Mutating a nanobody against a viral helix-turn-helix protein

The starting design is a nanobody (VHH) that lies across a helix, a strand and the adjoining loops of its target, a putative DNA-binding helix-turn-helix protein from a viral metagenome. All structures and outcomes here are predictions, and none has been checked by experiment.

Target sequence: MKRRNDMDVCADILRTVKEKGGAKKTHLVYGANLNFKMVNRYMKRLLIAGLVVHEAGHGSRDRGLYNITEEGETYLKRYMDATDMLGPMVEVSA

Starting nanobody: EVQLVESGGGVVQPGGSLRLSCVASRISVRDKVMAWYRQTPGNQRDWLATIAVRGSTYYADSVKGRFTVSRDNAKNTVYLQMNSLRPEDTALYYCRDDLDGYWGQGTLVTVSS

Predicted structure:
């Protein structure tokens, strides 16, 4: 079973937010493969770190949207650059 | 009980400036993600600016370069400096603790000739 560390989860969330151009919590449940409790925990951490902003409001049943910040884009770029240094997984052939 | 109290709204001519204040009680603004929003009649509240815990600031495109959010931890206060005001900036302005979901009551800004 592949385990995601916190950096992997944060990258999955940020990618989902960026791809959606603004994401609801439900998008993050499915897009980052998390339950609502974990989404709430990670989103609080991302808000504190300044990697996302929450555009709260009364649309969509008062849920608002999360959007990526410049700092969040930097995190995602650095994450992808680090991952790219390892290259793609090498499959073992018979 | 957490309270956020906005002040500094008023009537100003186009091109003028105002500074809004948001004084918090029962929370410390140092530890929160604080934001400003505004609402015009018949519309939803629009996000304007955010100041993160570490001090980074973020702005909606409509106000970038004209508005500046800042905070004074000693006074437990968040500010919105609004410059180059336009008639479309006329709205009720709200402060929010975006981390915990607390709203202020709003302060009215009117920009008219």
């Amino acid at each position: 079973m592949k385990r995601r560390n916190d950096m992997d989860v944060c990258a999955d969330i940020l990618r989902t937010v960026k791809e959606k151009g603004g994401a609801k919590k439900t998008h993050l449940v499915y897009g980052a493969n998390l339950n609502f409790k974990m989404v709430n925990r990670y989103m609080k951490r991302l808000l504190i770190a300044g990697l996302v902003v929450h555009e709260a409001g009364h649309g969509s049943r008062d849920r608002g949207l999360y959007n990526i910040t410049e700092e969040g884009e930097t995190y995602l770029k650095r994450y992808m650059d680090a991952t790219d240094m390892l290259g793609p997984m090498v499959e073992v052939s018979a | 009980e957490v309270q956020l109290v906005e002040s500094g709204g008023g009537v100003v001519q186009p091109g003028g400036s105002l500074r809004l204040s948001c004084v918090a009680s029962r929370i410390s603004v140092r530890d929160k993600v604080m934001a400003w929003y505004r609402q015009t009649p018949g519309n939803q509240r629009d996000w304007l600016a955010t100041i993160a815990v570490r001090g980074s600031t973020y702005y909606a495109d409509s106000v970038k370069g004209r508005f500046t959010v800042s905070r004074d931890n000693a006074k437990n206060t968040v500010y919105l400096q609004m410059n180059s005001l336009r008639p479309e900036d006329t709205a009720l302005y709200y402060c929010r603790d975006d981390l915990d979901g607390y709203w202020g009551q709003g302060t009215l800004v009117t920009v008219s000739s």

Numbering is sequential along each chain, with no antibody scheme. Target residues are always labelled as such; all others belong to the nanobody.

On the target's helix, V33 of CDR1 touches target L47, V53 of CDR2 touches target I48, and L99 of CDR3 rests on both and on target K44. Along the strand, framework Y37 hydrogen-bonds to the backbone of target H54 and A56, while W47 covers target V53 and E55. T50 also meets target V53, R96 and W103 flank target A56, and Q44 and R45 reach target H58. In CDR2, Y58 hydrogen-bonds to the backbone of target G50 and lies against target V53, T69 and E71. Each mutant is compared with the parent sequence, meaning the best design so far.

1. What V33->Y produces is much weaker predicted binding. The small CDR1 valine sits against target L47, whereas the tyrosine mutant cannot be placed on the target with confidence. A plausible inference is that the ring is too bulky for this spot. The starting design remains the parent sequence.

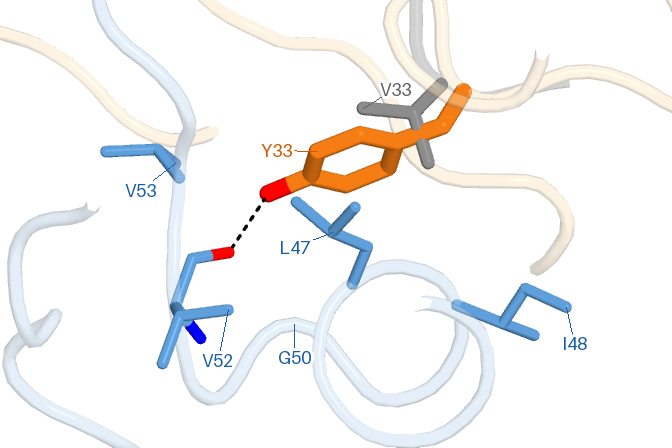
V33->Y near target L47 and I48, with the old side chain gray, the new one orange and target residues blue. Here and below, any dashes link polar atoms that lie close in one sampled model; the discussion ignores those that don't recur across predictions.

2. In silico, A52->P, G55->R and Y58->H together should raise affinity for the target. All lie in CDR2. P52 settles against target G50, which alanine only grazes, and R55 reaches target E71, where glycine has no lasting contact. H58 keeps the hydrogen bond to target G50 but touches fewer residues than tyrosine. Elsewhere, R54 gains a backbone-to-backbone hydrogen bond with target I48 and V33 gains contact with it, while R45 leaves target H58. Proline may stiffen the loop, and arginine suits an acidic neighbor, but the credit cannot be divided. All three mutations enter the parent sequence.

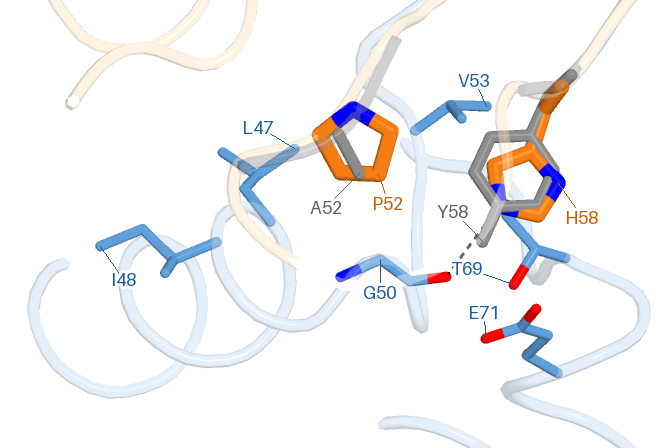
Y58->H and A52->P with target G50, V53, T69 and E71.

3. The mutant carrying V53->P, S56->T and H58->Y is judged about equivalent to the parent sequence in predicted binding. P53 still touches target I48 but, lacking an amide hydrogen, loses valine's backbone bond to it; R54 loses its bond too. T56 gives up serine's hydrogen bond to target E71. Meanwhile Y58 adds packing against target G50, and R55 moves from target E71 to target A49 and G50. Gains and losses may cancel, and none of these mutations is kept.

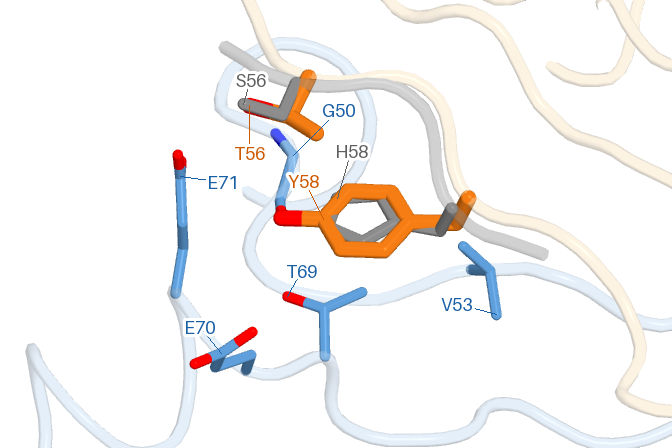
H58->Y and S56->T with target G50, T69, E70 and E71.

4. With P52->S, V53->F and R55->Y, modelled binding falls far short of the parent sequence. S52 only brushes the region around target G50, where proline sits closely. F53 still meets target I48, but the backbone bonds from positions 53 and 54 disappear, and Y55 has no stable contact to replace arginine's with target E71. CDR2 seems to lose its seat at the end of the helix, though no single mutation can be blamed.

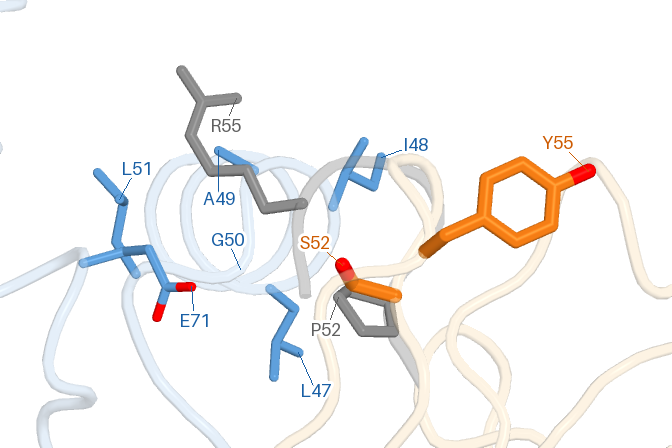
P52->S and R55->Y with target I48, G50 and E71.

5. On this prediction, S56->A would make binding essentially no different. Serine in CDR2 hydrogen-bonds to target E71, while alanine hardly reaches it, and R55 picks up contact with target G50. The serine bond appears to be worth little, perhaps because water can satisfy both partners. The parent sequence stays.

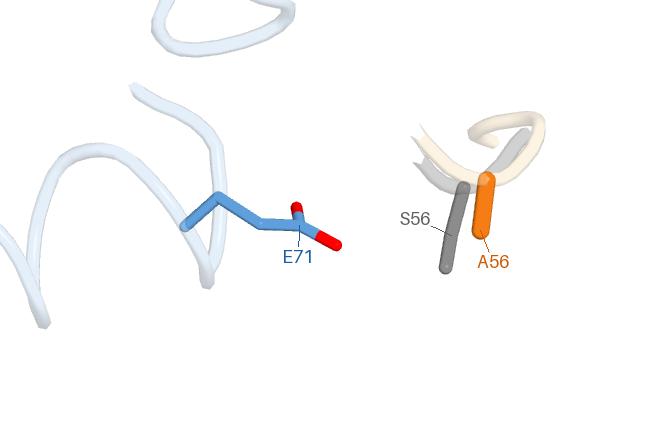
S56->A beside target E71.

6. For the S56->K mutant, the interface is predicted to bind better. Lysine trades the hydrogen bond to target E71 for a salt bridge with target E70, while still lying against target E71. R54 also gains contact with target A49. A long, positive side chain probably exploits this acidic pair in a way that serine and alanine cannot. K56 joins the parent sequence.

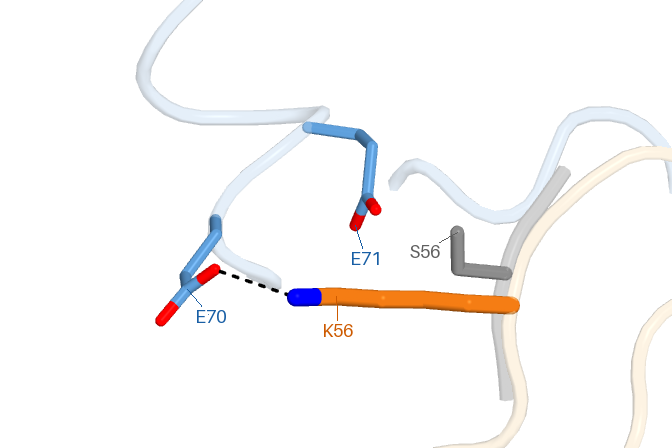
S56->K with target E70 and E71.

7. What T50->L, P52->V and R96->V produce together is a large drop in predicted binding. In the parent sequence these positions touch target V53, G50 and A56, respectively; the mutant has no reliable docked arrangement. With three contact points altered at once, the cause is unresolved, and the mutations are discarded.

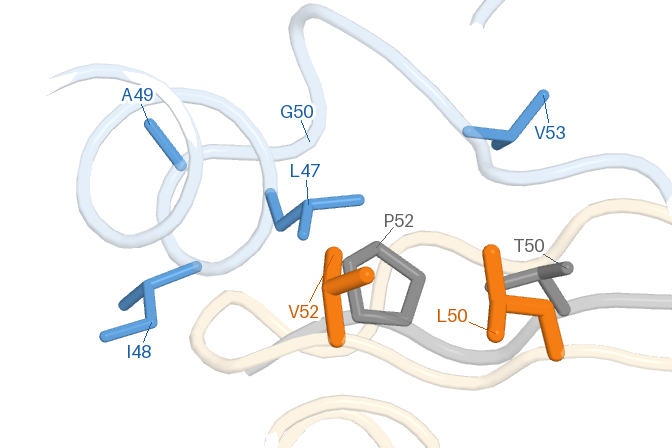
P52->V and T50->L with target G50 and V53.

8. In silico, R55->H should leave affinity about where it is. By now R55 hydrogen-bonds to the backbone of target A49 and leans on target E71, and histidine does both. R54 loses contact with target A49, and H58 switches its hydrogen bond from target E71 to the backbone of target G50. Since histidine is mostly neutral, a full positive charge seems unnecessary at this position. R55 is retained.

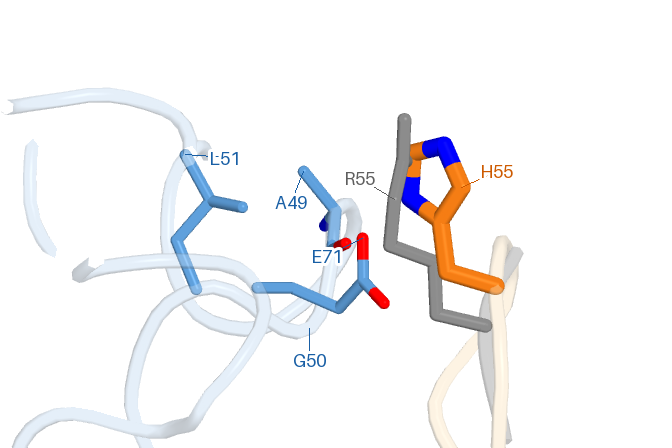
R55->H with target A49 and E71.

9. The V33->D mutant is judged far worse than the parent sequence in computed binding. Valine rests on target L47 and I48, and with aspartate no convincing complex emerges. Burying a carboxylate against two hydrocarbon side chains is likely to be costly. Together with the tyrosine result, this suggests that position 33 needs to be both small and nonpolar.

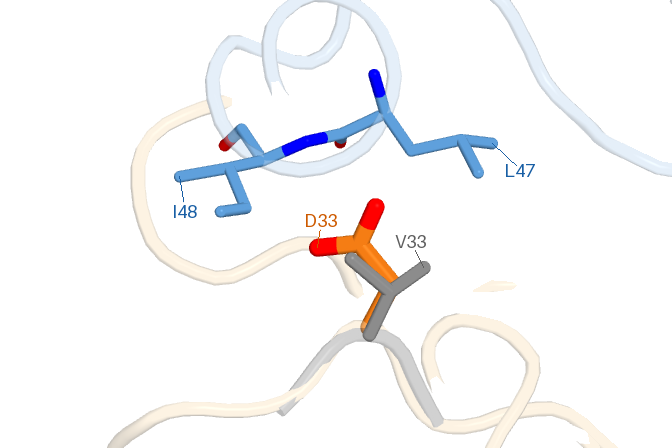
V33->D near target L47 and I48, with the mutant laid onto the earlier design's pose.

10. The L99->F mutant greatly underperforms the parent sequence in predicted binding. Both side chains touch target K44 and I48 from CDR3, and the only contact lost is between R54 and target A49. The contacts do not explain so large a drop. A flat, rigid ring may simply fit the helix surface less well than a branched leucine.

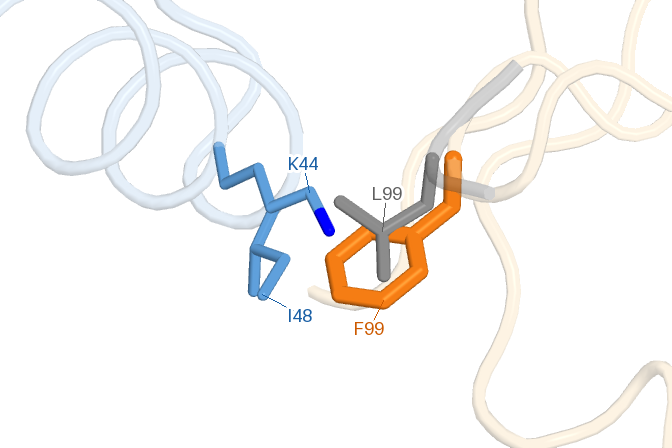
L99->F with target K44 and I48.

11. On this prediction, L99->D would make binding much weaker. Leucine's contacts with target K44 and I48 give way to a complex too uncertain to interpret. Aspartate might seem a natural partner for target K44, but much of a lysine side chain is hydrocarbon, and target I48 offers a charge nothing. The site probably calls for nonpolar packing.

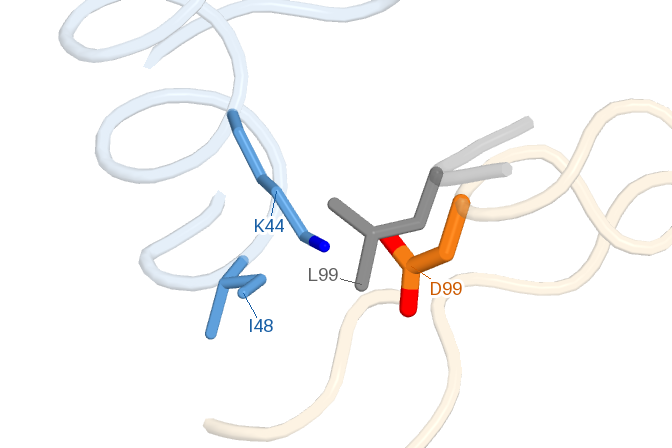
L99->D with target K44 and I48.

12. For the L99->P mutant, the interface is expected to bind worse. Proline leaves target K44 and I48 for target L47 and H54, and R96 loses its contact with target A56. This shorter, backbone-constraining residue seems to shift how CDR3 sits, and the new contacts apparently do not make up for the old. L99 stays.

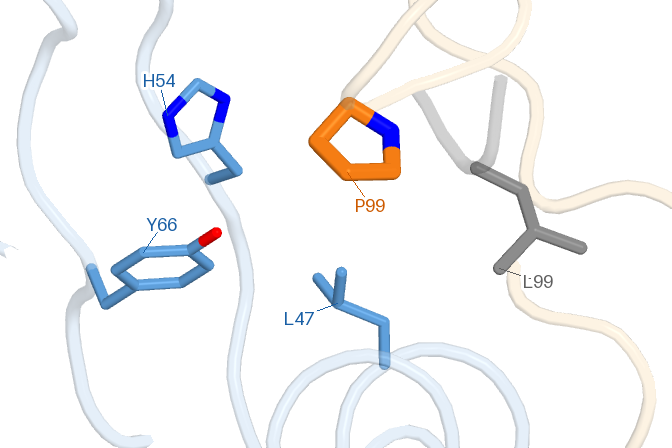
L99->P with target L47, H54 and Y66, with the old binder laid onto the new pose.

13. What R96->F produces is tighter predicted binding. Both residues meet target A56 from the base of CDR3, but a nonpolar ring is plausibly a better partner for alanine's methyl group than a flexible, charged arginine. Nearby, D98 now touches and hydrogen-bonds to target H54, while H58 loses contact with target V53. Part of the benefit may therefore be indirect. F96 is carried into the parent sequence.

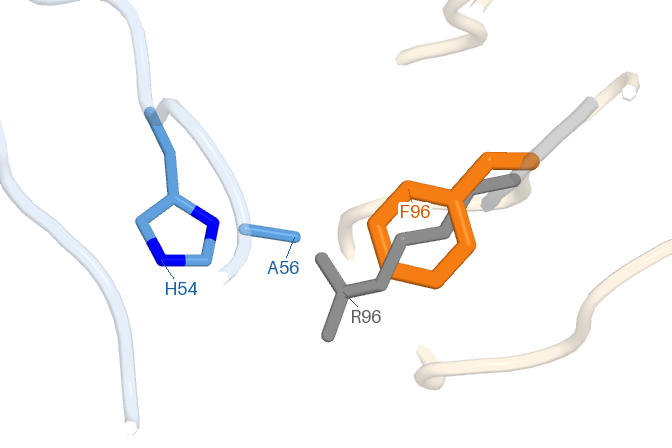
R96->F with target H54 and A56.

14. In silico, H58->Y should lower affinity for the target. Both rings touch target T69, but histidine hydrogen-bonds to target E71 and tyrosine to the backbone of target G50. R55 loses its bond to target A49 and forms a salt bridge with target E71. A similar switch at position 58 costs nothing evident in mutant 8, so the larger ring or the repositioning of R55 may matter more. This mutation is part of a neutral combination in mutant 3, where its companions or the earlier background could mask its effect. H58 is kept.

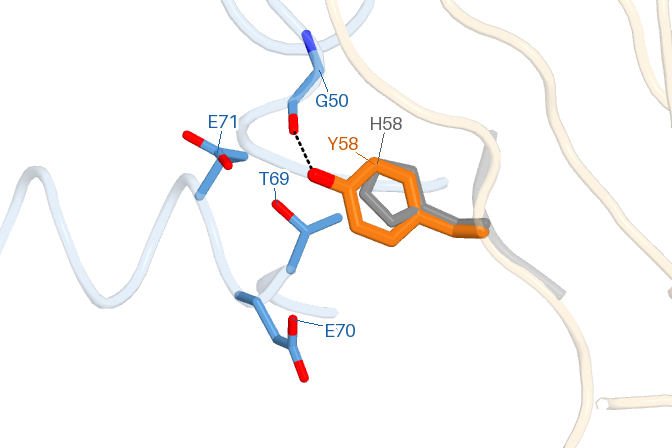
H58->Y with target G50, T69, E70 and E71.

15. The L99->R mutant is judged much worse than the parent sequence in modelled binding. Leucine here spans target K44, L47 and I48, whereas arginine keeps only target I48. T50 also loses contact with target V53, which H58 regains. A positive charge is likely unwelcome beside a lysine and on an otherwise nonpolar patch.

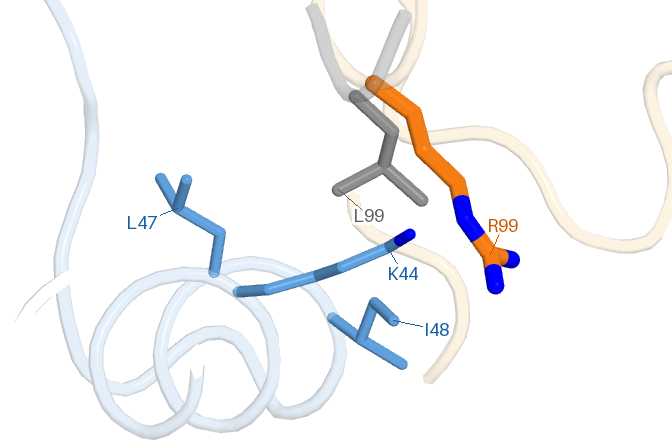
L99->R with target K44, L47 and I48.

16. The L99->N mutant's predicted binding lags far behind the parent sequence. Asparagine makes only glancing contact with target K44 and I48 and none with target L47, where leucine covers all three. It is uncharged and close to leucine in size, which suggests that polarity alone is enough to spoil this contact. The mutation is not kept.

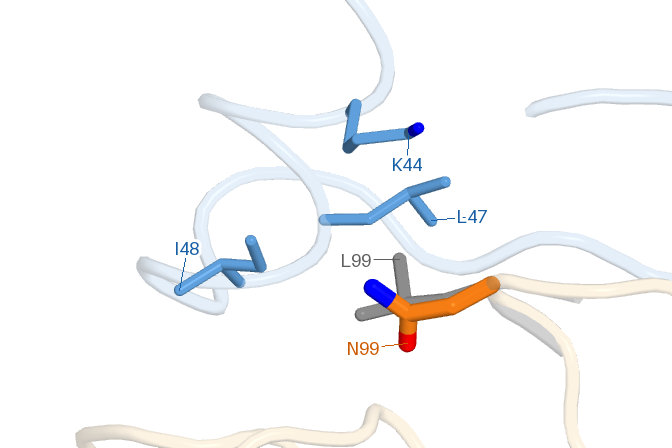
L99->N with target K44, L47 and I48.

The best design overall is mutant 13, which carries A52->P, G55->R, S56->K, Y58->H and R96->F. It is predicted to bind far better than the starting design, although confidence in its modelled interface is only moderate.

Final nanobody: EVQLVESGGGVVQPGGSLRLSCVASRISVRDKVMAWYRQTPGNQRDWLATIPVRRKTHYADSVKGRFTVSRDNAKNTVYLQMNSLRPEDTALYYCFDDLDGYWGQGTLVTVSS

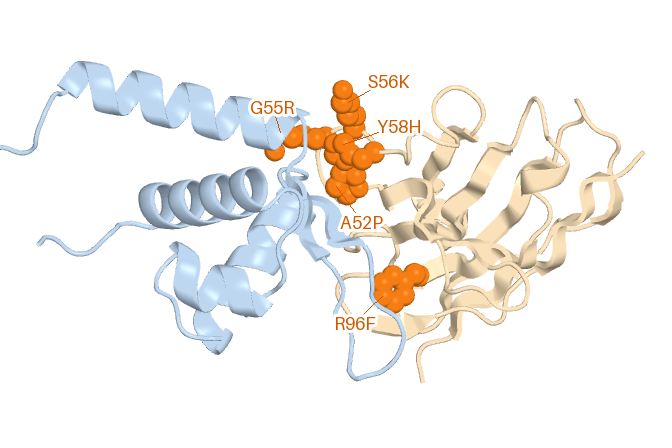
The whole final complex, with the target pale blue, the nanobody pale orange and the side chains that differ from the start as orange spheres.

The predictions favor a binder that covers target K44, L47 and I48 with closely fitting aliphatic side chains, namely valine at 33 and leucine at 99. They disfavor aromatic rings and aspartate at both positions, and also arginine, asparagine and proline at 99. Along the target's strand, they favor phenylalanine over arginine at 96, beside target A56, accompanied by a hydrogen bond from D98 to target H54. Framework Y37, W47 and W103 hold this strand from start to finish, though their importance is untested.

At the end of the helix, the favored CDR2 places P52 on target G50 and binds target I48 through the backbone of V53 and R54, although these features are never varied singly. Toward target T69, E70 and E71, the predictions favor lysine at 56 for a salt bridge and histidine over tyrosine at 58, while arginine and histidine serve about equally at 55. Overall, they favor charged and polar side chains facing the acidic pair and compact, nonpolar ones on the exposed helix.